Engineer: The surface our nanobody covers is an acidic stretch of strands, loops and helices around a hydrophobic patch, on a bacterial DUF3013 family protein.

The target is: MKKATMLTYLEEQLEKHLGDYEVGLDWDRKNHTIEVIVRLYAENNEQVAIDDVDGTLSEEEFIEFEDGLLFYNPQKSVVDDEEYLVTIPYEGKKGLRKAVLDGFIHYLKVVLDEGQSDLLDFLSDETAEVFELHWEPADFEAMIKKVAETEKEQWIAYPSY

The starting binder is: QVQLQESGGGLVQAGGSLRLSCAASGGTFSTAVMAWFRQAPGKAREFAAGIAWRDGRTDYEDSVKGRFTISRDNAKNTMYLQMNSLKPEDTAVYYCAAAEKPILGRLSLRRKYLYWGKGTQVTVSS

Predicted starting complex, target first:
């Protein structure tokens, strides 16, 4: 087996555990970031006009929601926190503990499952005005802790060129 | 044509309070979301507080949580920002912003807002 990196490990685990969702990865080599990009879809049965991500109005038959979760290097990366659901620091070349990545994958599934339900509720509720995903740092940390109880400490390295 | 008019800016000493107002008018405008953004000299325009109009959900930038309170008066079609315990770092031009349709995304994303006021200056002296 080839040695896993944060990029290859995330790609594999996202496909394995979140395959029901459209999830992508973007590695910015210059800025030293890995972004997990998630998309949710729902049928817009009432064709309600919705403000899209670029600020234009949308009356599409299907609604596409997109958000990003960012892994960054505190020593090298330039990060605009407002653009991401969450930003997670990694430790340079050493990367991250496997338990952190596993906790991320398992908690992201919870976030997306709840988000998909919330998006459908948003589209059926004529009084709802904003939809967004909900990330709770305390719940994320709890998931990491839970996973770490049954795992030997192991690090997954940041990818090299 | 939708217009947003801010008022209530001014000069205040650190520790003081100020209340900003934003009145929306024009055409058949109906508001789904309104927000306050601020721009300090030499910096990008950044989110301070936002409110979903009908359900009353609010959000705040971390540095103003507990000090600023956003609210609305549906009868007057007016949004307010109560700013308490003001600091020199709060010095900025404050902009009212609005989106008339329900949106997908965070209230803090300035590209979600189609309508903008001209801004009102808030200056906090030390």
């Amino acid at each position: 087996m080839k040695k896993a990196t944060m990029l290859t490990y995330l790609e594999e685990q996202l496909e394995k555990h979140l395959g029901d969702y459209e999830v992508g990865l973007d590695w910015d080599r210059k800025n030293h970031t890995i972004e997990v990009i998630v998309r949710l879809y729902a049928e817009n049965n009432e064709q309600v006009a919705i403000d899209d991500v670029d600020g234009t109005l949308s009356e599409e038959e299907f609604i596409e929601f997109e958000d990003g979760l960012l892994f960054y290097n505190p020593q090298k990366s330039v990060v605009d926190d407002e653009e991401y659901l969450v930003t997670i620091p990694y430790e340079g070349k050493k990367g991250l503990r496997k338990a952190v990545l596993d906790g991320f994958i398992h908690y992201l599934k919870v976030v997306l499952d709840e988000g998909q339900s919330d998006l459908l509720d948003f589209l059926s509720d004529e009084t709802a005005e904003v939809f967004e995903l909900h990330w709770e740092p305390a719940d994320f940390e709890a998931m990491i802790k839970k996973v770490a109880e049954t795992e030997k400490e192991q690090w997954i390295a940041y990818p090299s060129y | 044509q939708v217009q947003l008019q801010e008022s209530g800016g001014g000069l205040v000493q650190a520790g003081g309070s100020l209340r900003l107002s934003c009145a929306a008018s024009g055409g058949t405008f109906s508001t789904a979301v309104m927000a306050w953004f601020r721009q300090a000299p030499g910096k990008a325009r950044e989110f301070a507080a936002g409110i979903a109009w009908r359900d009353g959900r609010t959000d705040y930038e971390d540095s103003v949580k507990g000090r600023f309170t956003i609210s609305r008066d549906n009868a007057k079609n007016t949004m307010y920002l109560q700013m308490n315990s003001l600091k020199p770092e709060d010095t900025a031009v404050y902009y009212c912003a609005a989106a008339e349709k329900p949106i997908l995304g965070r209230l803090s994303l300035r590209r979600k807002y189609l309508y903008w006021g001209k801004g009102t200056q808030v200056t906090v002296s030390s």

Analyst: Every structure and binding effect here is a computed estimate, untested by experiment. Numbering runs sequentially along each chain, without an antibody scheme, and all mutations are in the binder.

Engineer: What is the expected binding outcome of D55W with I103L?

Analyst: Probably diminished binding. In CDR2, D55 sits near the like-charged target E129. In CDR3, I103 makes backbone hydrogen bonds with target E129 and F131 and rests against V130. The mutant has no reliable modelled placement, and neither mutation can be singled out.

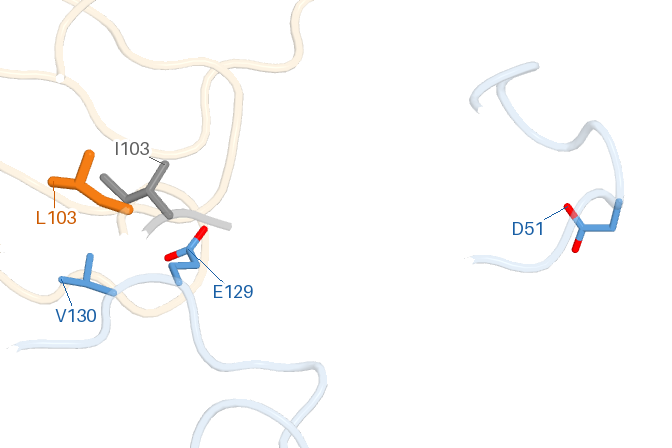
I103L near target D51, E129 and V130, with the old side chain gray, the new one orange and target residues blue. Here and below, any dashes link polar atoms that lie close in one sampled model; the text follows the consensus of the predictions, so the two can differ.

Engineer: Is R111L a tighter or a looser binder than the start?

Analyst: Looser, by prediction. In CDR3, R111 forms a salt bridge with target E83. Leucine cannot, which may matter in this setting, though the mutant's position is too uncertain to tell.

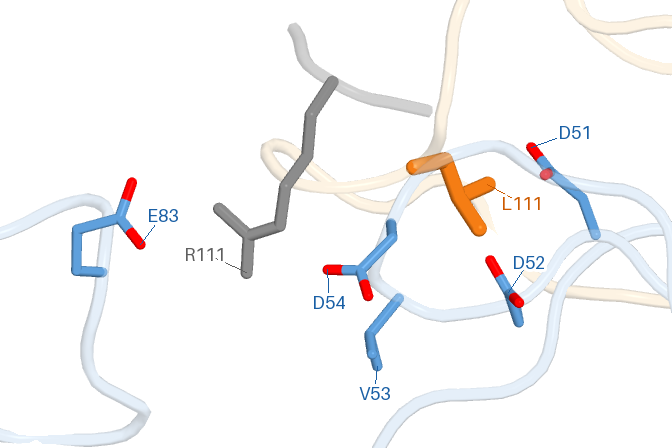
R111L overlaid on the earlier pose, near target D51, V53 and E83.

Engineer: What is the net effect of A52Y with G105D?

Analyst: A predicted loss, with no dependable docking. A52 in CDR2 lies against target E129, and G105 in CDR3 pairs backbones with target F131. Tyrosine could crowd the first site, while aspartate adds negative charge facing an acidic surface.

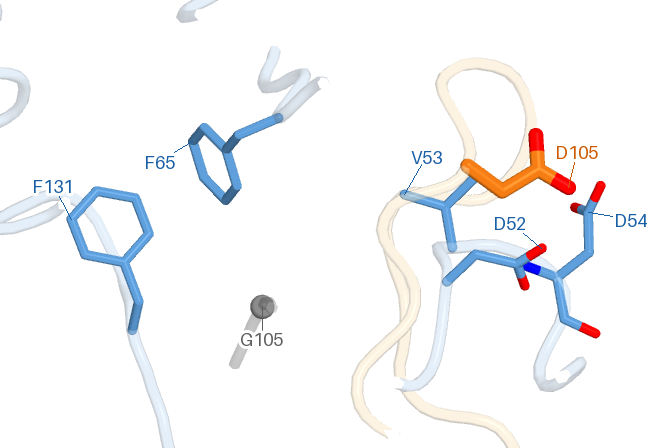
G105D overlaid on the earlier pose, near target D52, F65 and F131.

Engineer: What should we expect from W53K, K101Y, G105K and R111W?

Analyst: Probably weaker binding in the model. The original residues contact target E129, A49, F131 and E83, respectively. The mutant's contacts are unresolved, so the cause stays open.

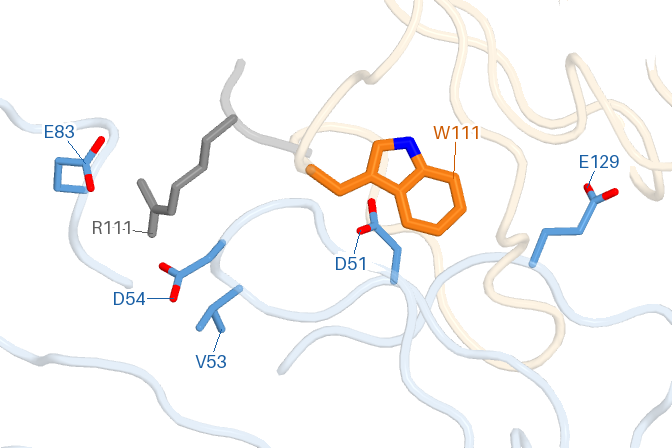
R111W overlaid on the earlier pose, near target V53, D54 and E83.

Engineer: Is D55P tighter or looser?

Analyst: Predicted looser, with no settled binding mode. Proline removes the negative charge beside target E129, but it also restricts the backbone and lacks an amide hydrogen, which may not suit this loop.

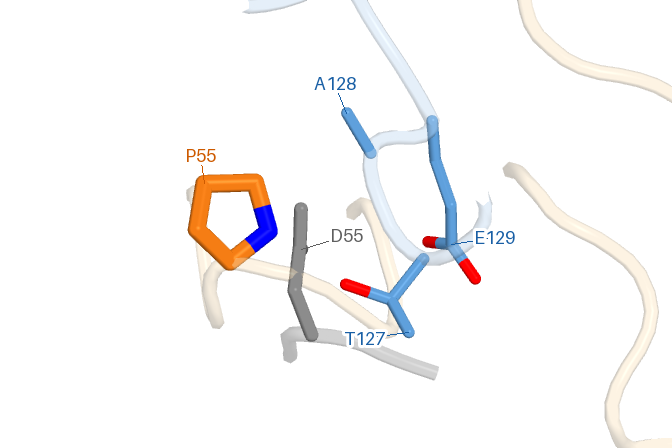
D55P near target T127, A128 and E129.

Engineer: What is the net effect of R54K with K101G?

Analyst: A computed gain, making this the running best. In CDR2, K54 keeps arginine's packing and backbone hydrogen bond with target E129 and adds contact with T127, but loses the E129 salt bridge and the bond to E126. In CDR3, G101 gives up contact with target A49. These contacts do not readily explain the gain.

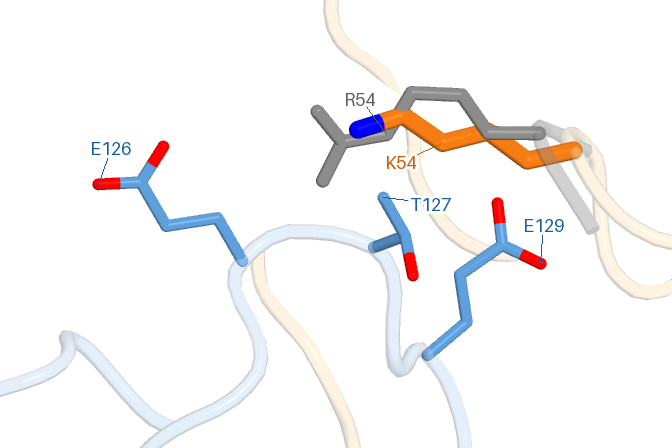
R54K near target E126, T127 and E129.

Engineer: On that background, what is expected of I103P?

Analyst: Binding is predicted to fall, and the placement becomes uncertain. Binder I103 pairs its backbone with target E129 and F131. Proline cannot donate a backbone hydrogen bond, so it plausibly disrupts that pairing.

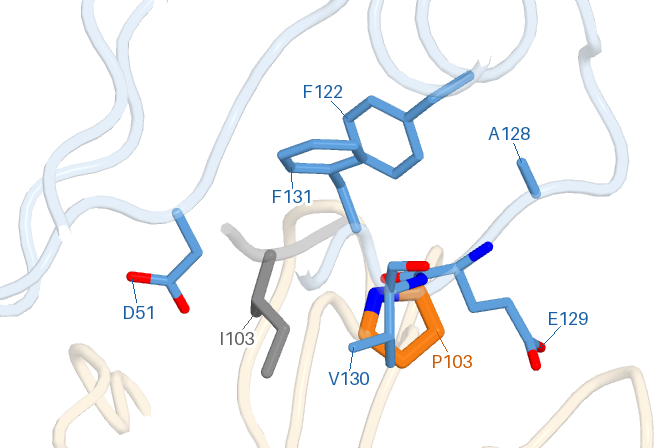
I103P overlaid on the earlier pose, near target E129, V130 and F131.

Engineer: Relative to the running best, is L104F tighter or looser?

Analyst: Far looser, as modelled. L104 in CDR3 nestles against target F122 and F131. Phenylalanine is also hydrophobic, but its larger, rigid ring may not fit there. No trustworthy complex emerges to confirm that.

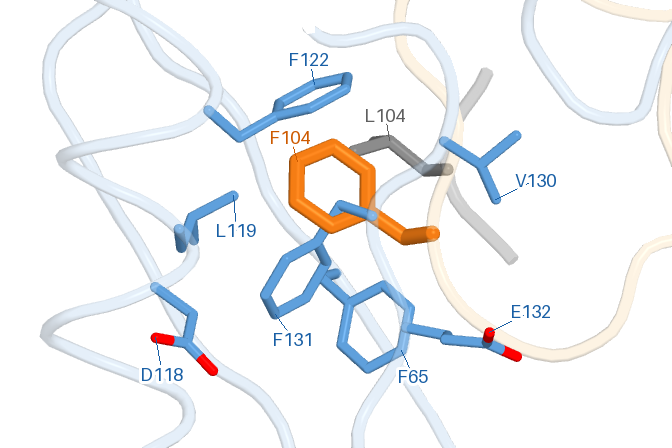
L104F overlaid on the earlier pose, near target F65, F122 and F131.

Engineer: What do K54Q, D55I, R57T and I103L do on balance?

Analyst: They bring a large predicted loss and no clear docking. Binder K54, D55 and I103 all hydrogen-bond to target E129, while R57 in CDR2 bonds to the target's V130 backbone and forms a salt bridge with E132. Removing positive charge may contribute, but no mutation is isolated.

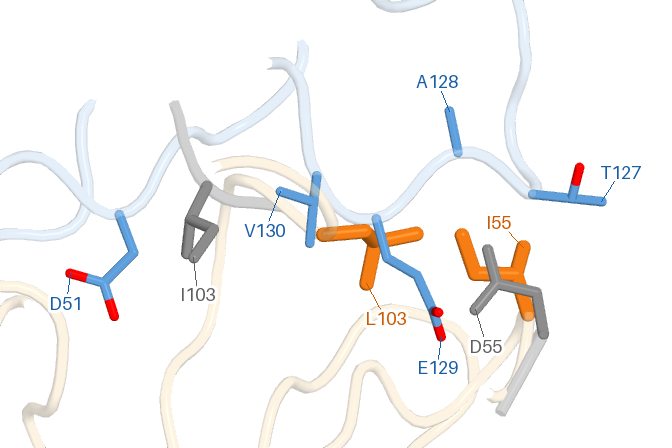
I103L and D55I overlaid on the earlier pose, near target T127, E129 and V130.

Engineer: What is the expected outcome of R106L?

Analyst: Much weaker predicted binding. R106 in CDR3 forms a salt bridge with target D67 and lies against E132. Leucine offers those acids no counter-charge, a likely reason the mutant finds no convincing position.

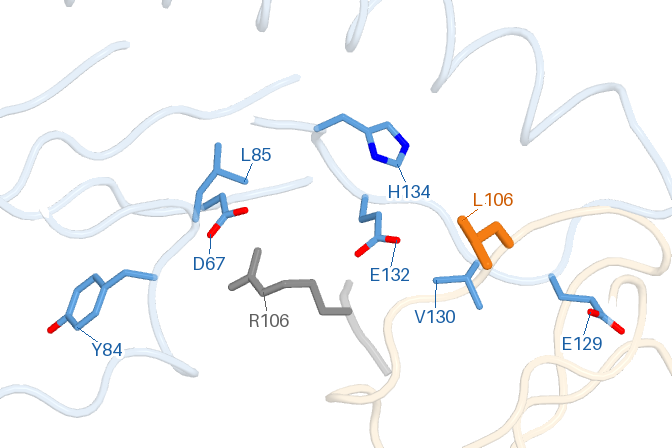
R106L overlaid on the earlier pose, near target D67, L85 and E132.

Engineer: Tighter or looser with A52Y, D55N, A99R and R111Y?

Analyst: Far looser by prediction, with unresolved contacts. In the running best, A52 and D55 meet target E129, while A99 and R111 in CDR3 have no lasting partner. Tyrosine at binder position 52 is again a suspect, though only in company.

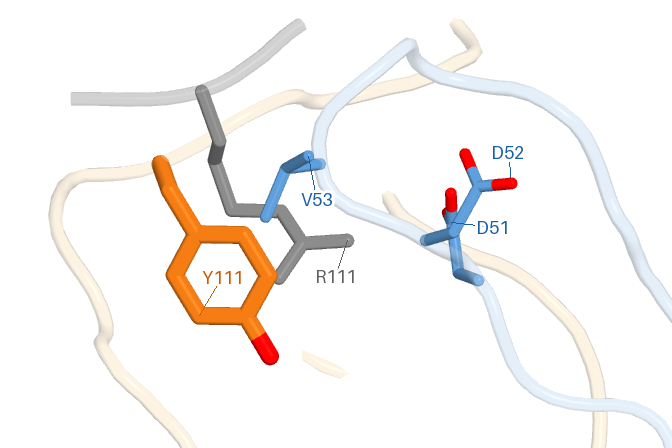
R111Y overlaid on the earlier pose, near target D51, D52 and V53.

Engineer: What is the net effect of D55S?

Analyst: A predicted gain, and it joins the running best. Serine keeps the backbone hydrogen bond to target E129 and replaces charge repulsion with a further hydrogen bond. Since proline also removes the charge yet fares worse, the small polar side chain and ordinary backbone probably matter.

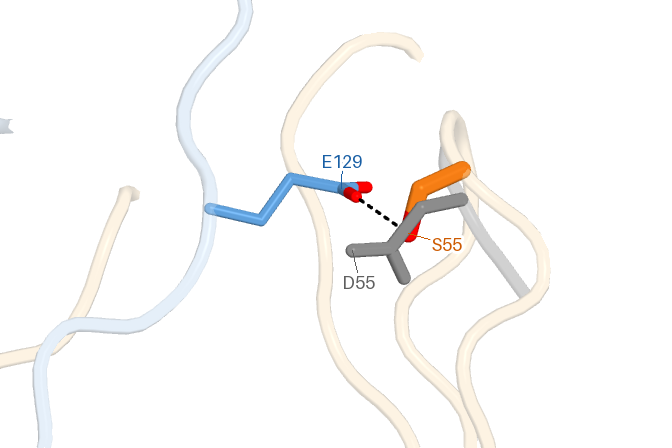
D55S beside target E129.

Engineer: What should we expect from A52H, G101Y, R111I and L114E?

Analyst: Sharply diminished binding in the model, without a reliable placement. Binder A52 rests on target E129, which G101 grazes. Binder R111 now pairs with target E83, and L114 in CDR3 brushes target G55. Added bulk near E129 or a more negative loop could each hurt.

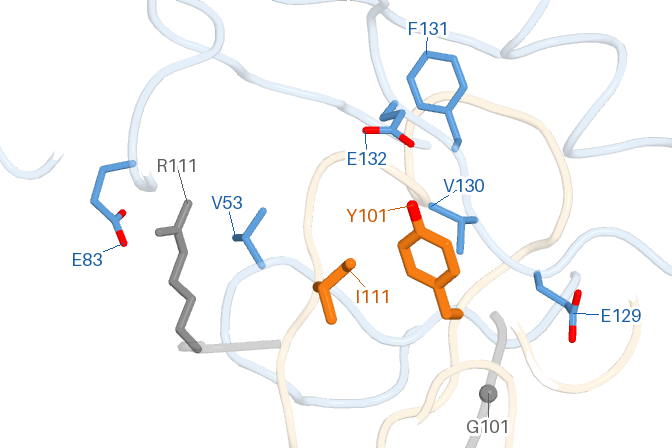
R111I and G101Y overlaid on the earlier pose, near target V53, E83 and E129.

Engineer: Is A52S with K54R tighter or looser?

Analyst: Predicted far looser. Binder S52 adds a hydrogen bond to target E129, while R54 keeps its backbone bond there but loses lysine's packing. Binder F47 also loses its bond to target E82, and binder I103 its packing against target V130. An added hydrogen bond does not guarantee a better interface.

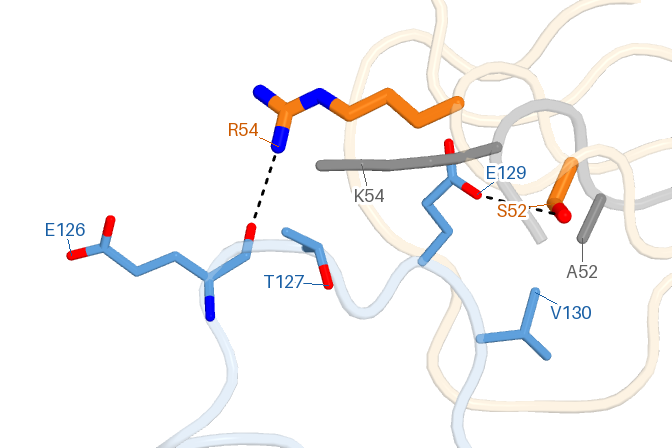
K54R and A52S near target E126, T127, E129 and V130.

Engineer: What is the net effect of L107I with S108G?

Analyst: Essentially none is predicted, so the running best stays. In CDR3, I107 trades leucine's packing against target V130 for a glancing contact with E132, and position 108 still just reaches target E82. A hydrogen bond to E82 is lost from binder F47 and gained from binder R106.

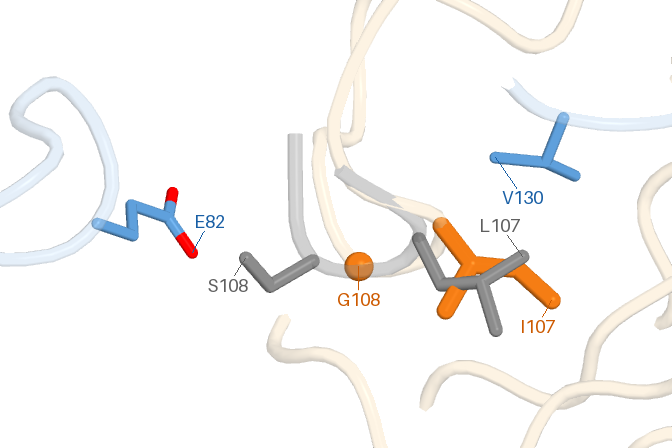
L107I and S108G near target E82 and V130.

Engineer: What is the expected outcome of L107P?

Analyst: Probably improved binding in the model, and it is carried forward. Proline keeps the contact with target V130 and may stiffen CDR3 in a useful shape. Target E82 gains contacts with binder R106 and L109 while losing F47. Less favorably, binder I103 and R106 lose packing against target V130 and E132, respectively, and binder D59 approaches the like-charged E132.

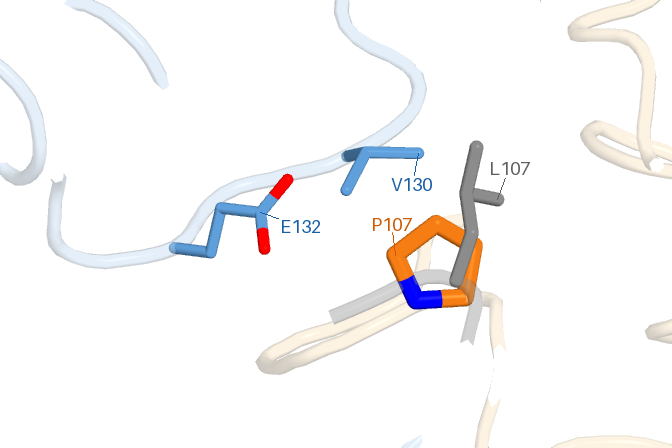
L107P near target V130 and E132.

Engineer: Is the mutant with A52G, E100Q, L109Q and R111G tighter or looser?

Analyst: Predicted tighter, and it becomes the running best. In CDR3, E100 has no steady partner, whereas neutral Q100 makes a backbone hydrogen bond to target D51 and lies against L57. Binder G52 and Q109 only skim the target, and G111 loses the salt bridge to target E83. Binder R110 gains one with target D80, while binder R106 exchanges bonds to the target's E82 and E83 backbone for packing against E132. Shedding an acid may help, but the credit belongs to the set.

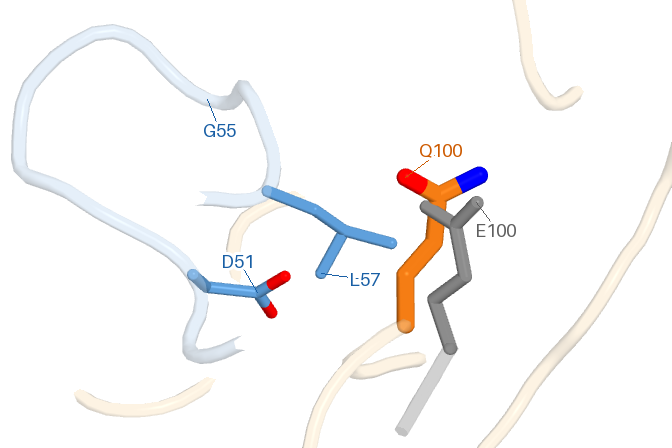
E100Q near target D51, G55 and L57.

Engineer: Which design is best overall?

Analyst: That one, carrying A52G, R54K, D55S, E100Q, K101G, L107P, L109Q and R111G. It is predicted to bind far better than the start, with moderate confidence in its interface.

Its sequence is: QVQLQESGGGLVQAGGSLRLSCAASGGTFSTAVMAWFRQAPGKAREFAAGIGWKSGRTDYEDSVKGRFTISRDNAKNTMYLQMNSLKPEDTAVYYCAAAQGPILGRPSQRGKYLYWGKGTQVTVSS

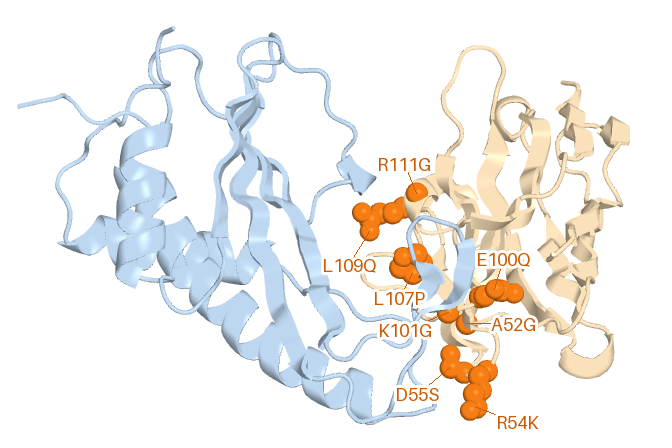
The final complex, with the target pale blue, the binder pale orange and side chains that differ from the start as orange spheres.

Engineer: What does this target want from a binder?

Analyst: The predictions favor a CDR3 whose I103 and G105 pair backbones with the target's E129 to F131 stretch. They favor leucine at binder position 104 against target I50, F65, F122 and F131, arginine at 106 facing target D67, and proline at 107 against target V130. In CDR2, they favor a small hydrogen-bonding serine at 55 beside target E129, with R57 retained opposite target E132. Binder G52, K54, Q100 and G101 are supported only in combination.

They argue against proline at binder positions 55 or 103, phenylalanine at 104, leucine at 106 and, less certainly, larger residues at 52 or 105. Position 111 appears to depend on context: leucine alone fares worse, yet the best design carries glycine there.